# Side-chain swaps in a minibinder against UPF0319 protein B6G00_00080

The binder covered a mixed surface on UPF0319 protein B6G00_00080 from Vibrionaceae: strands bearing charged and small side chains, together with a stretch of loop and helix rich in aromatic residues and alanine. The 72-residue design met this surface mainly through its third helix and the preceding loop.

Target sequence: MKQLKWAGLALGVTLLSGVAQAATITSARGVEFLVIDGTEVKFDSWAPQQSVELSDGTHQLVMRYEGEVKRGSKDVVFTSRPYVFDFNVDGRDATIDIDTRLSAQSQASSYFASGPQWQAEFESGEVMPLNATELKGDGFAAYADMEALVADYNRANGIIFDQGESKNLNDVLVEVDEEGKASIKGDALSQLKLWYTKASDQERKSFRRWIIDQE

Starting binder: MTIKERARASIEQLRSKGYINLPQDDFDEFTEEFLDEIDDEYAGIEQNDLYQLILSREKWFRKKLRRRRRRQ

Co-folded model of the target and the binder:
């Protein structure tokens, strides 16, 4: 029987043996959590590193790099644009980082201009590359509201959150689970095609009739 | 418009929209520090990147203010 207990939602259900279907995910130095599963993350402003407890499953993370670097003899702060990626939590604690140590402003600018490589490092020392996408902001001060920025991205890319997991509707038209149940992935047209295929002959007939009335 | 003029206008816009909530003396200090950092190297910066840069620096400025108060 799969364990159906929620983890990390109540302090009284902490870290007892057999109930931990979650992991602690930590940001490396200079790495900042911004949005998790469509919700902005808020941390104590004094925390030098950020950690979150995430239940097992695929989560959407939005992160950026922000750290001190050298510009000539001066210390300045380098701030990247935000990056979005899926991260599968499987009970292992991990640290999210970039694959390079940045010490100079020109180095940092070049690194992010050429396409940074994001990664997760597990407690074992195993390193897994992450497939991250740069979020581009439109509209006034788009990077000031990261929750809205990623919501626009998710809408444009057909990403929804279902039962605490992120799903991308554009990547899979139909997915069959272990019980043989089909689920719909993809954009609106893909969803229409899928549901039409799943529908009974009578439902399809009714739908075709309905379409005619909409024109 | 120079990059410094553009940066000052951007800081004022962010304040007027409520993204920067510093007392006036601190706001003036922050503004001058940011303008001292900004030069022609940033001339091609996209506007939303400039807003992000300003807000990032304001966050670090607030950390500096907290450290200053603790030392006293």
């Amino acid at each position: 029987m799969k364990q159906l207990k929620w983890a990390g939602l109540a302090l009284g259900v902490t870290l007892l043996s057999g109930v931990a279907q979650a992991a602690t995910i930590t940001s490396a130095r200079g790495v900042e959590f911004l949005v998790i599963d469509g919700t902005e993350v808020k941390f104590d402003s004094w925390a030098p590193q950020q950690s979150v407890e995430l239940s097992d499953g695929t989560h959407q993370l939005v992160m950026r790099y922000e750290g001190e670097v050298k510009r000539g003899s001066k210390d300045v702060v380098f701030t990247s644009r935000p990056y979005v990626f899926d991260f599968n939590v499987d009970g292992r604690d991990a640290t999210i980082d970039i694959d390079t140590r940045l010490s100079a402003q020109s180095q940092a600018s070049s690194y992010f201009a050429s396409g940074p490589q994001w990664q997760a490092e597990f407690e074992s020392g195993e390193v897994m590359p992450l497939n991250a996408t740069e979020l581009k902001g439109d509209g006034f001060a788009a990077y000031a509201d990261m929750e809205a920025l990623v919501a626009d991205y998710n809408r444009a890319n057909g990403i929804i959150f279902d039962q605490g997991e992120s799903k991308n509707l554009n990547d899979v038209l139909v997915e069959v689970d272990e019980e043989g149940k089909a689920s719909i992935k993809g954009d609106a047209l893909s969803q229409l095609k899928l549901w039409y295929t799943k529908a009974s002959d009578q439902e399809r007939k009714s739908f075709r009739r309905w379409i005619i009335d909409q024109e | 418009m120079t990059i410094k003029e553009r940066a000052r206008a951007s800081i004022e816009q962010l304040r007027s929209k409520g993204y920067i909530n510093l007392p006036q003396d601190d706001f003036d200090e922050f503004t001058e520090e940011f303008l001292d950092e900004i030069d022609d190297e940033y001339a091609g910066i996209e506007q939303n990147d400039l807003y992000q840069l300003i807000l990032s620096r304001e966050k670090w400025f607030r950390k500096k203010l907290r450290r200053r108060r603790r030392r006293q």

All structures and binding effects were computed, and none was measured experimentally. Each mutant was compared with the parent sequence, meaning the best design up to that point.

## E37Q+D39F

This mutant was predicted to bind more tightly. In binder helix 2, Glu37 had made a backbone hydrogen bond to target Arg71, whereas Gln37 rested against target Val76. In the binder's following loop, Phe39 replaced a salt bridge to Arg71 with packing against it. Aromatic rings can lie favorably along arginine, although neither swap was tested alone. Both were carried forward.

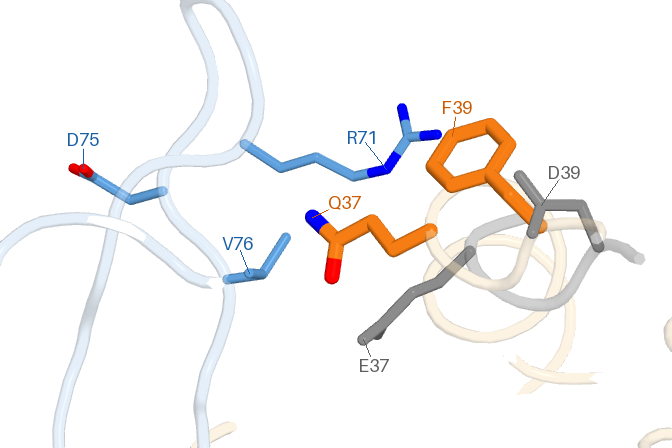
E37Q+D39F, with old side chains in gray, new ones in orange, and target Arg71, Asp75 and Val76 in blue. Here and below, any dashes link polar atoms that lie close in one sampled model; the text follows the consensus of the predictions, so the two can differ.

## D49N+S56L

These swaps were expected to reduce affinity greatly. In binder helix 3, Asp49 had formed a salt bridge with target Arg81, and Ser56 had hydrogen-bonded to target Glu66 and Thr79. The mutant could not be placed reliably, but losing the charge, the hydroxyl or both was a plausible cause.

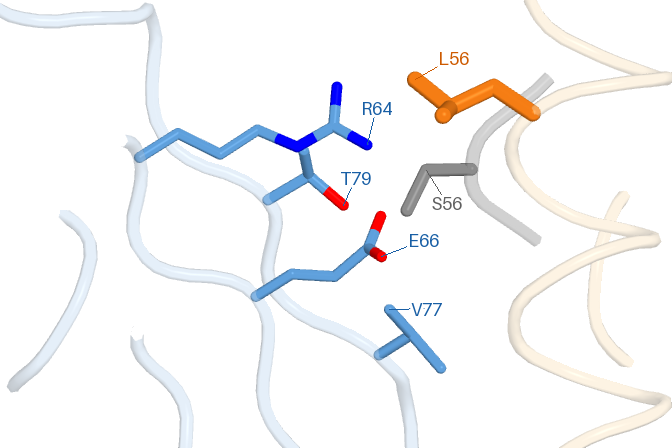
S56L beside target Arg64, Glu66, Val77 and Thr79.

## S56R+R57E

The mutant ranked far worse. Besides removing the serine hydroxyl, it replaced binder Arg57, which had lain against target Val77 and hydrogen-bonded to its backbone. No dependable pose emerged. Arginine may have been too large for position 56, and glutamate lacks the side-chain donors of Arg57.

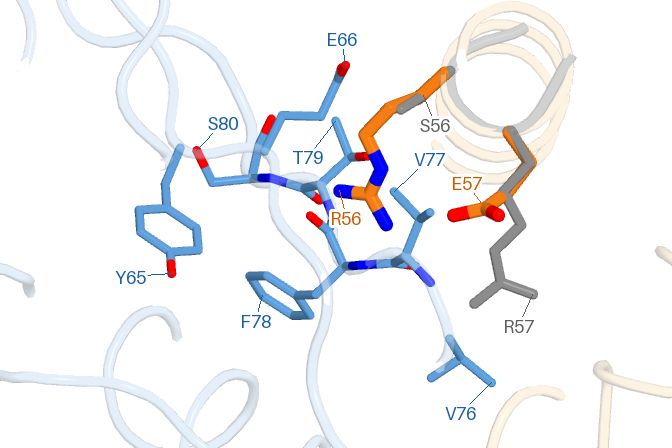
S56R+R57E laid onto the parent sequence's pose, near target Glu66, Val77 and Thr79.

## Y51E+R57F

This pair gave a much poorer predicted binder. Tyr51 in binder helix 3 had packed against target Phe140 and Ala141, a nonpolar patch probably ill suited to glutamate. Phenylalanine at binder position 57 offered no side-chain donor for target Val77. The binding mode was too uncertain to assign new contacts.

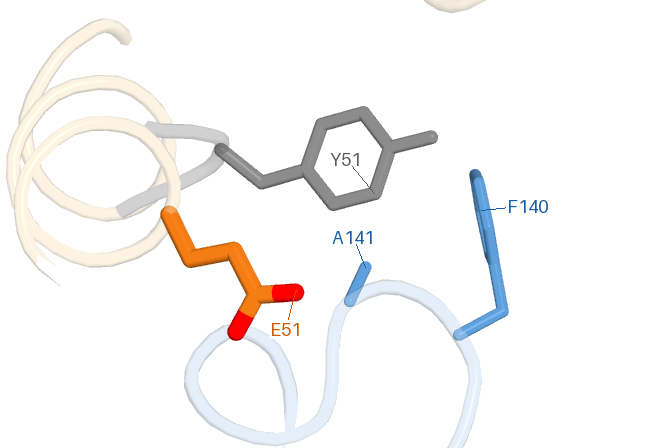
Y51E superimposed on the parent sequence's pose, with target Phe140 and Ala141.

## L14K+D49T

Binding was predicted to weaken sharply. Leu14 in binder helix 1 had leaned on target Phe140, so this mutant put a charge at a hydrophobic contact while removing the carboxylate paired with target Arg81. Either change might explain why no reliable complex was obtained.

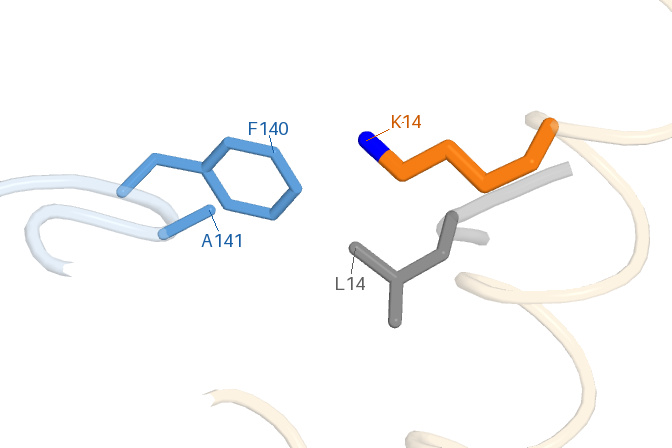
L14K overlaid on the parent sequence's pose, beside target Phe140 and Ala141.

## F39D+Q52Y

The combination ranked worse. Binder Asp39 restored the salt bridge to target Arg71. In helix 3, Gln52 had hydrogen-bonded to target Arg64 and the Ser80 backbone while packing against Thr79 and Tyr143; tyrosine kept these contacts and also reached target Arg81 and Pro82. However, binder Glu41 lost its salt bridge to Arg71, and binder Asn48 lost hydrogen bonds to the backbone of target Gly137 and Ala141. Those losses may have outweighed the added packing.

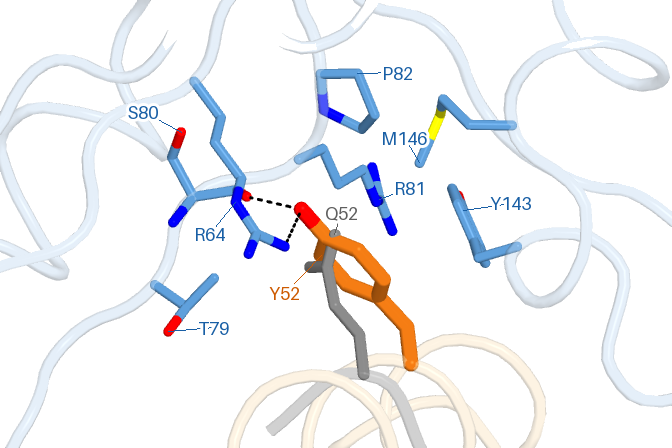
Q52Y among target Arg64, Thr79, Ser80, Arg81, Pro82 and Tyr143.

## E41D+W60R

This mutant was predicted to bind far more weakly. In the binder loop, the shorter Asp41 still paired with target Arg71 but no longer hydrogen-bonded to target Gln105. Trp60 in helix 3 had covered target Glu66, Gly67, Glu68 and Val77, whereas arginine engaged only Glu66. Binder Lys59 meanwhile lost its own salt bridge to Glu66, so the new ion pair probably offered little compensation.

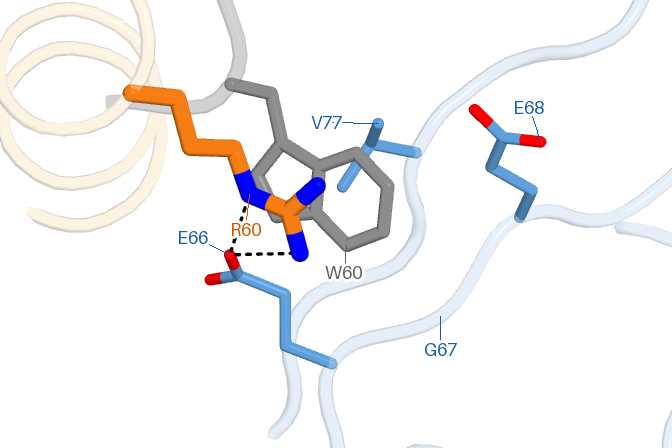
W60R with target Glu66, Gly67, Glu68 and Val77.

## Q13E+K63R

Together these swaps were expected to enhance affinity. Position 13 in binder helix 1 stayed against target Phe140. In helix 3, Lys63 had only grazed target Ser45, but Arg63 packed against target Trp46, possibly allowing a cation–π interaction. Binder Arg70 lost contact with Trp46, while binder Tyr19 gained contact with target Ala141. The separate contributions were unresolved, and both swaps entered the parent sequence.

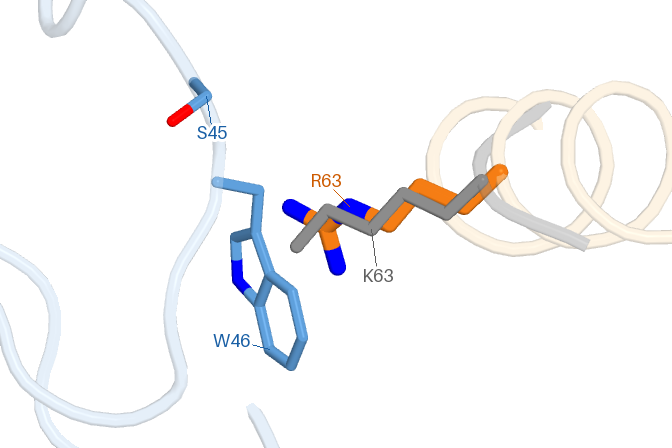
K63R next to target Ser45 and Trp46.

## Q52D+L53Q

The result was a poorer predicted binder. Binder Asp52 formed a salt bridge with target Arg64 but gave up glutamine's contacts with target Thr79 and the Ser80 backbone. Its neighbor Gln53 hydrogen-bonded to the Thr79 backbone, where leucine had made only glancing contact. These gains apparently did not offset the losses.

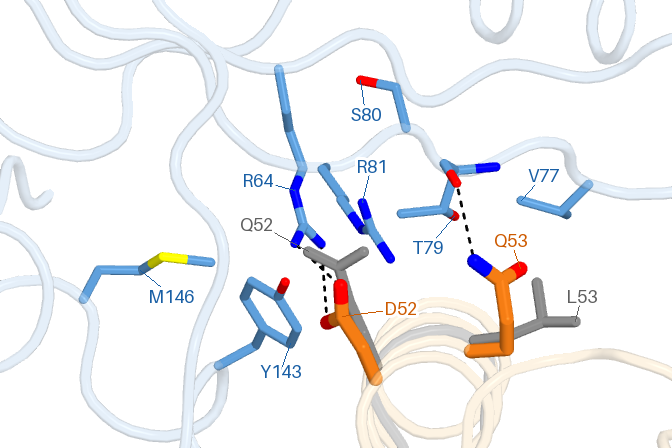
Q52D+L53Q near target Arg64, Val77, Thr79, Ser80 and Tyr143.

## Q52D+R62K

A large drop in affinity was predicted. Binder Asp52 again retained only target Arg64 and Tyr143 as partners, while position 62 in helix 3 made no lasting target contact before or after. The binder's Glu41 and Tyr42 also lost interactions with target Gln105, suggesting a disturbance beyond the swapped positions.

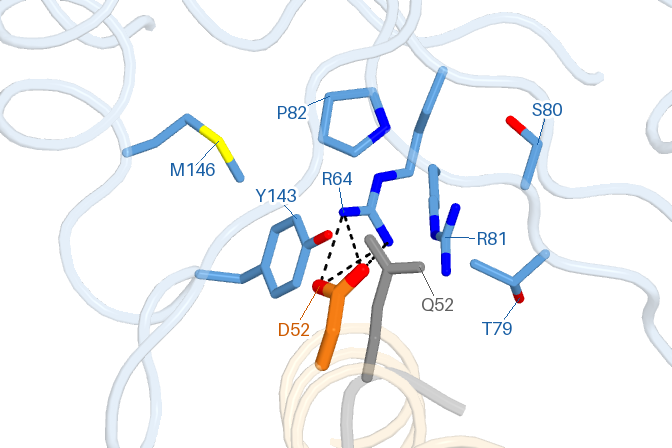
Q52D with target Arg64, Thr79, Ser80 and Tyr143.

## F39H+E46D

This mutant ranked about the same, and the parent sequence was retained. In the binder loop, His39 preserved ring packing against target Arg71 and added a hydrogen bond. Binder Asp46 scarcely reached target Arg81, with which Glu46 had formed a salt bridge. The effects may have cancelled, or both may have been small.

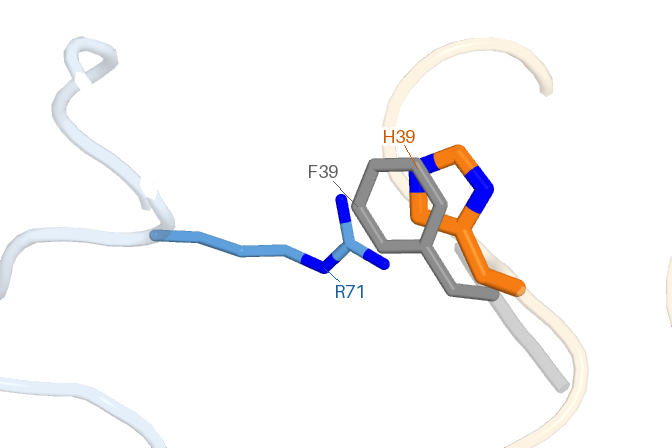
F39H alongside target Arg71.

## Q52D+R70A

The pair was predicted to weaken binding greatly. Binder position 70, late in helix 3, had no persistent target contact as arginine or alanine. Binder Asp52 paired with target Arg64 but missed Thr79 and Ser80, and contacts with target Gln105 and Gly137 were lost elsewhere. New contacts from binder Gln37 and Phe39 evidently did not compensate.

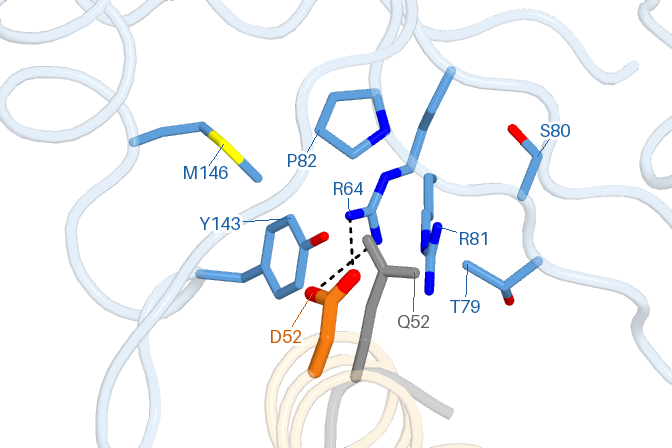
Q52D amid target Arg64, Thr79, Ser80, Pro82 and Tyr143.

## E33Y+Q52D

These swaps ranked worse than the parent sequence. Neither glutamate nor tyrosine at position 33 in binder helix 2 steadily engaged the target, and binder Asp52 again lost target Thr79 and Ser80. The recurring pattern suggested that aspartate was too short here, although Q52D was never isolated. The contacts did not explain why the penalty varied in size.

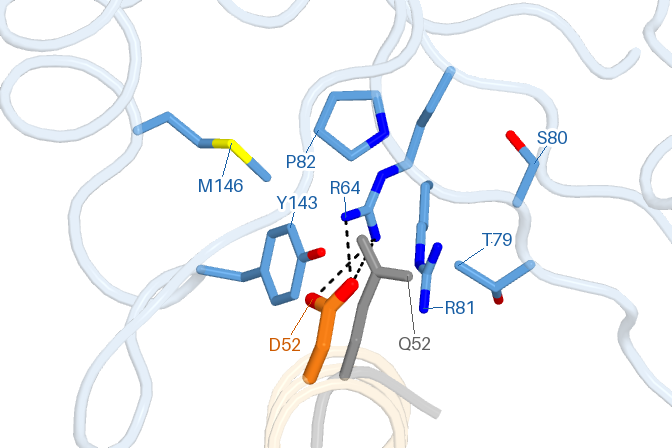
Q52D and surrounding target residues, including Arg64, Ser80, Tyr143 and Met146.

## F39W+S56Y

Much weaker binding was predicted for this mutant. Binder Phe39 had rested on target Arg71, and binder Ser56 had bridged target Glu66 and Thr79; their replacements could not be positioned with confidence. Like leucine and arginine, tyrosine may have overfilled position 56, though each came with another swap.

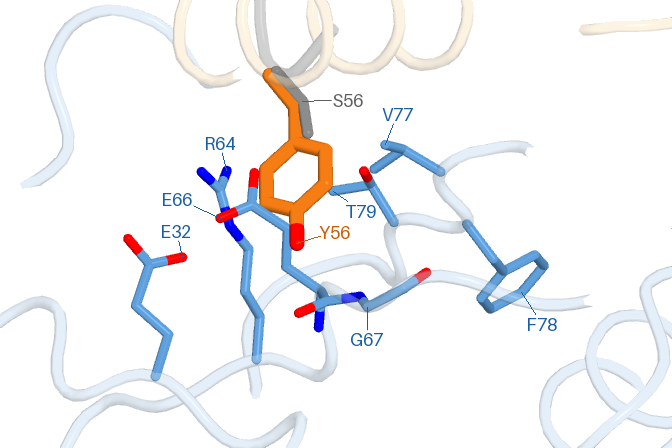
S56Y laid onto the parent sequence's pose, near target Arg64, Glu66, Val77 and Thr79.

## K17I+Q37F

This mutant ranked far worse. Lys17 in binder helix 1 had lain against target Phe140, and binder Gln37 against target Val76. Hydrophobic replacements might seem suited to such partners, yet no trustworthy pose was found. The earlier contacts offered no clear explanation.

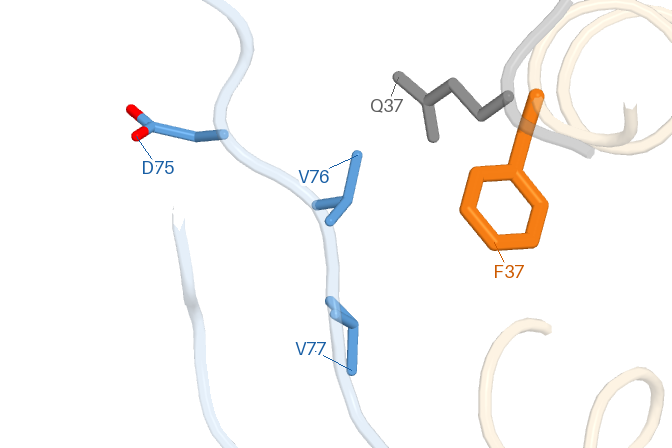
Q37F beside target Asp75, Val76 and Val77.

## Q13E+E37Q+D39F+K63R

The best design overall carried these four swaps. It ranked far better than the starting binder, and its interface was confidently predicted.

Final binder: MTIKERARASIEELRSKGYINLPQDDFDEFTEEFLDQIFDEYAGIEQNDLYQLILSREKWFRRKLRRRRRRQ

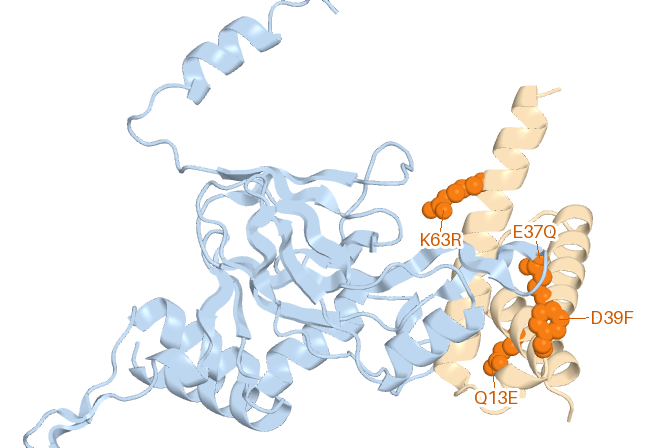
The whole final complex, with the target in pale blue, the binder in pale orange, and the side chains of Q13E+E37Q+D39F+K63R as orange spheres.

Because swaps came in pairs, preferences at single positions remained inferences. Along binder helix 3, the predictions favored closely fitted polar groups: Asn48 for the backbone around target Gly137 to Ala142, acidic Asp49 for target Arg81, Gln52 spanning target Arg64 and Ser80, and small Ser56 for target Glu66 and Thr79. Around these, they favored a donor at position 57 for the target Val77 backbone, a broad aromatic at position 60 over the strands, and binder Leu14, Lys17 and Tyr51 retained against target Phe140.

Predicted gains came outside this core, from glutamine at position 37 together with a ring at 39 facing target Arg71, and from glutamate at 13 together with arginine at 63 facing target Trp46. The predictions argued against bulk at binder position 56, aspartate or tyrosine at 52, loss of the charge at 49, and charged replacements for the packing residues at 14, 51 and 60.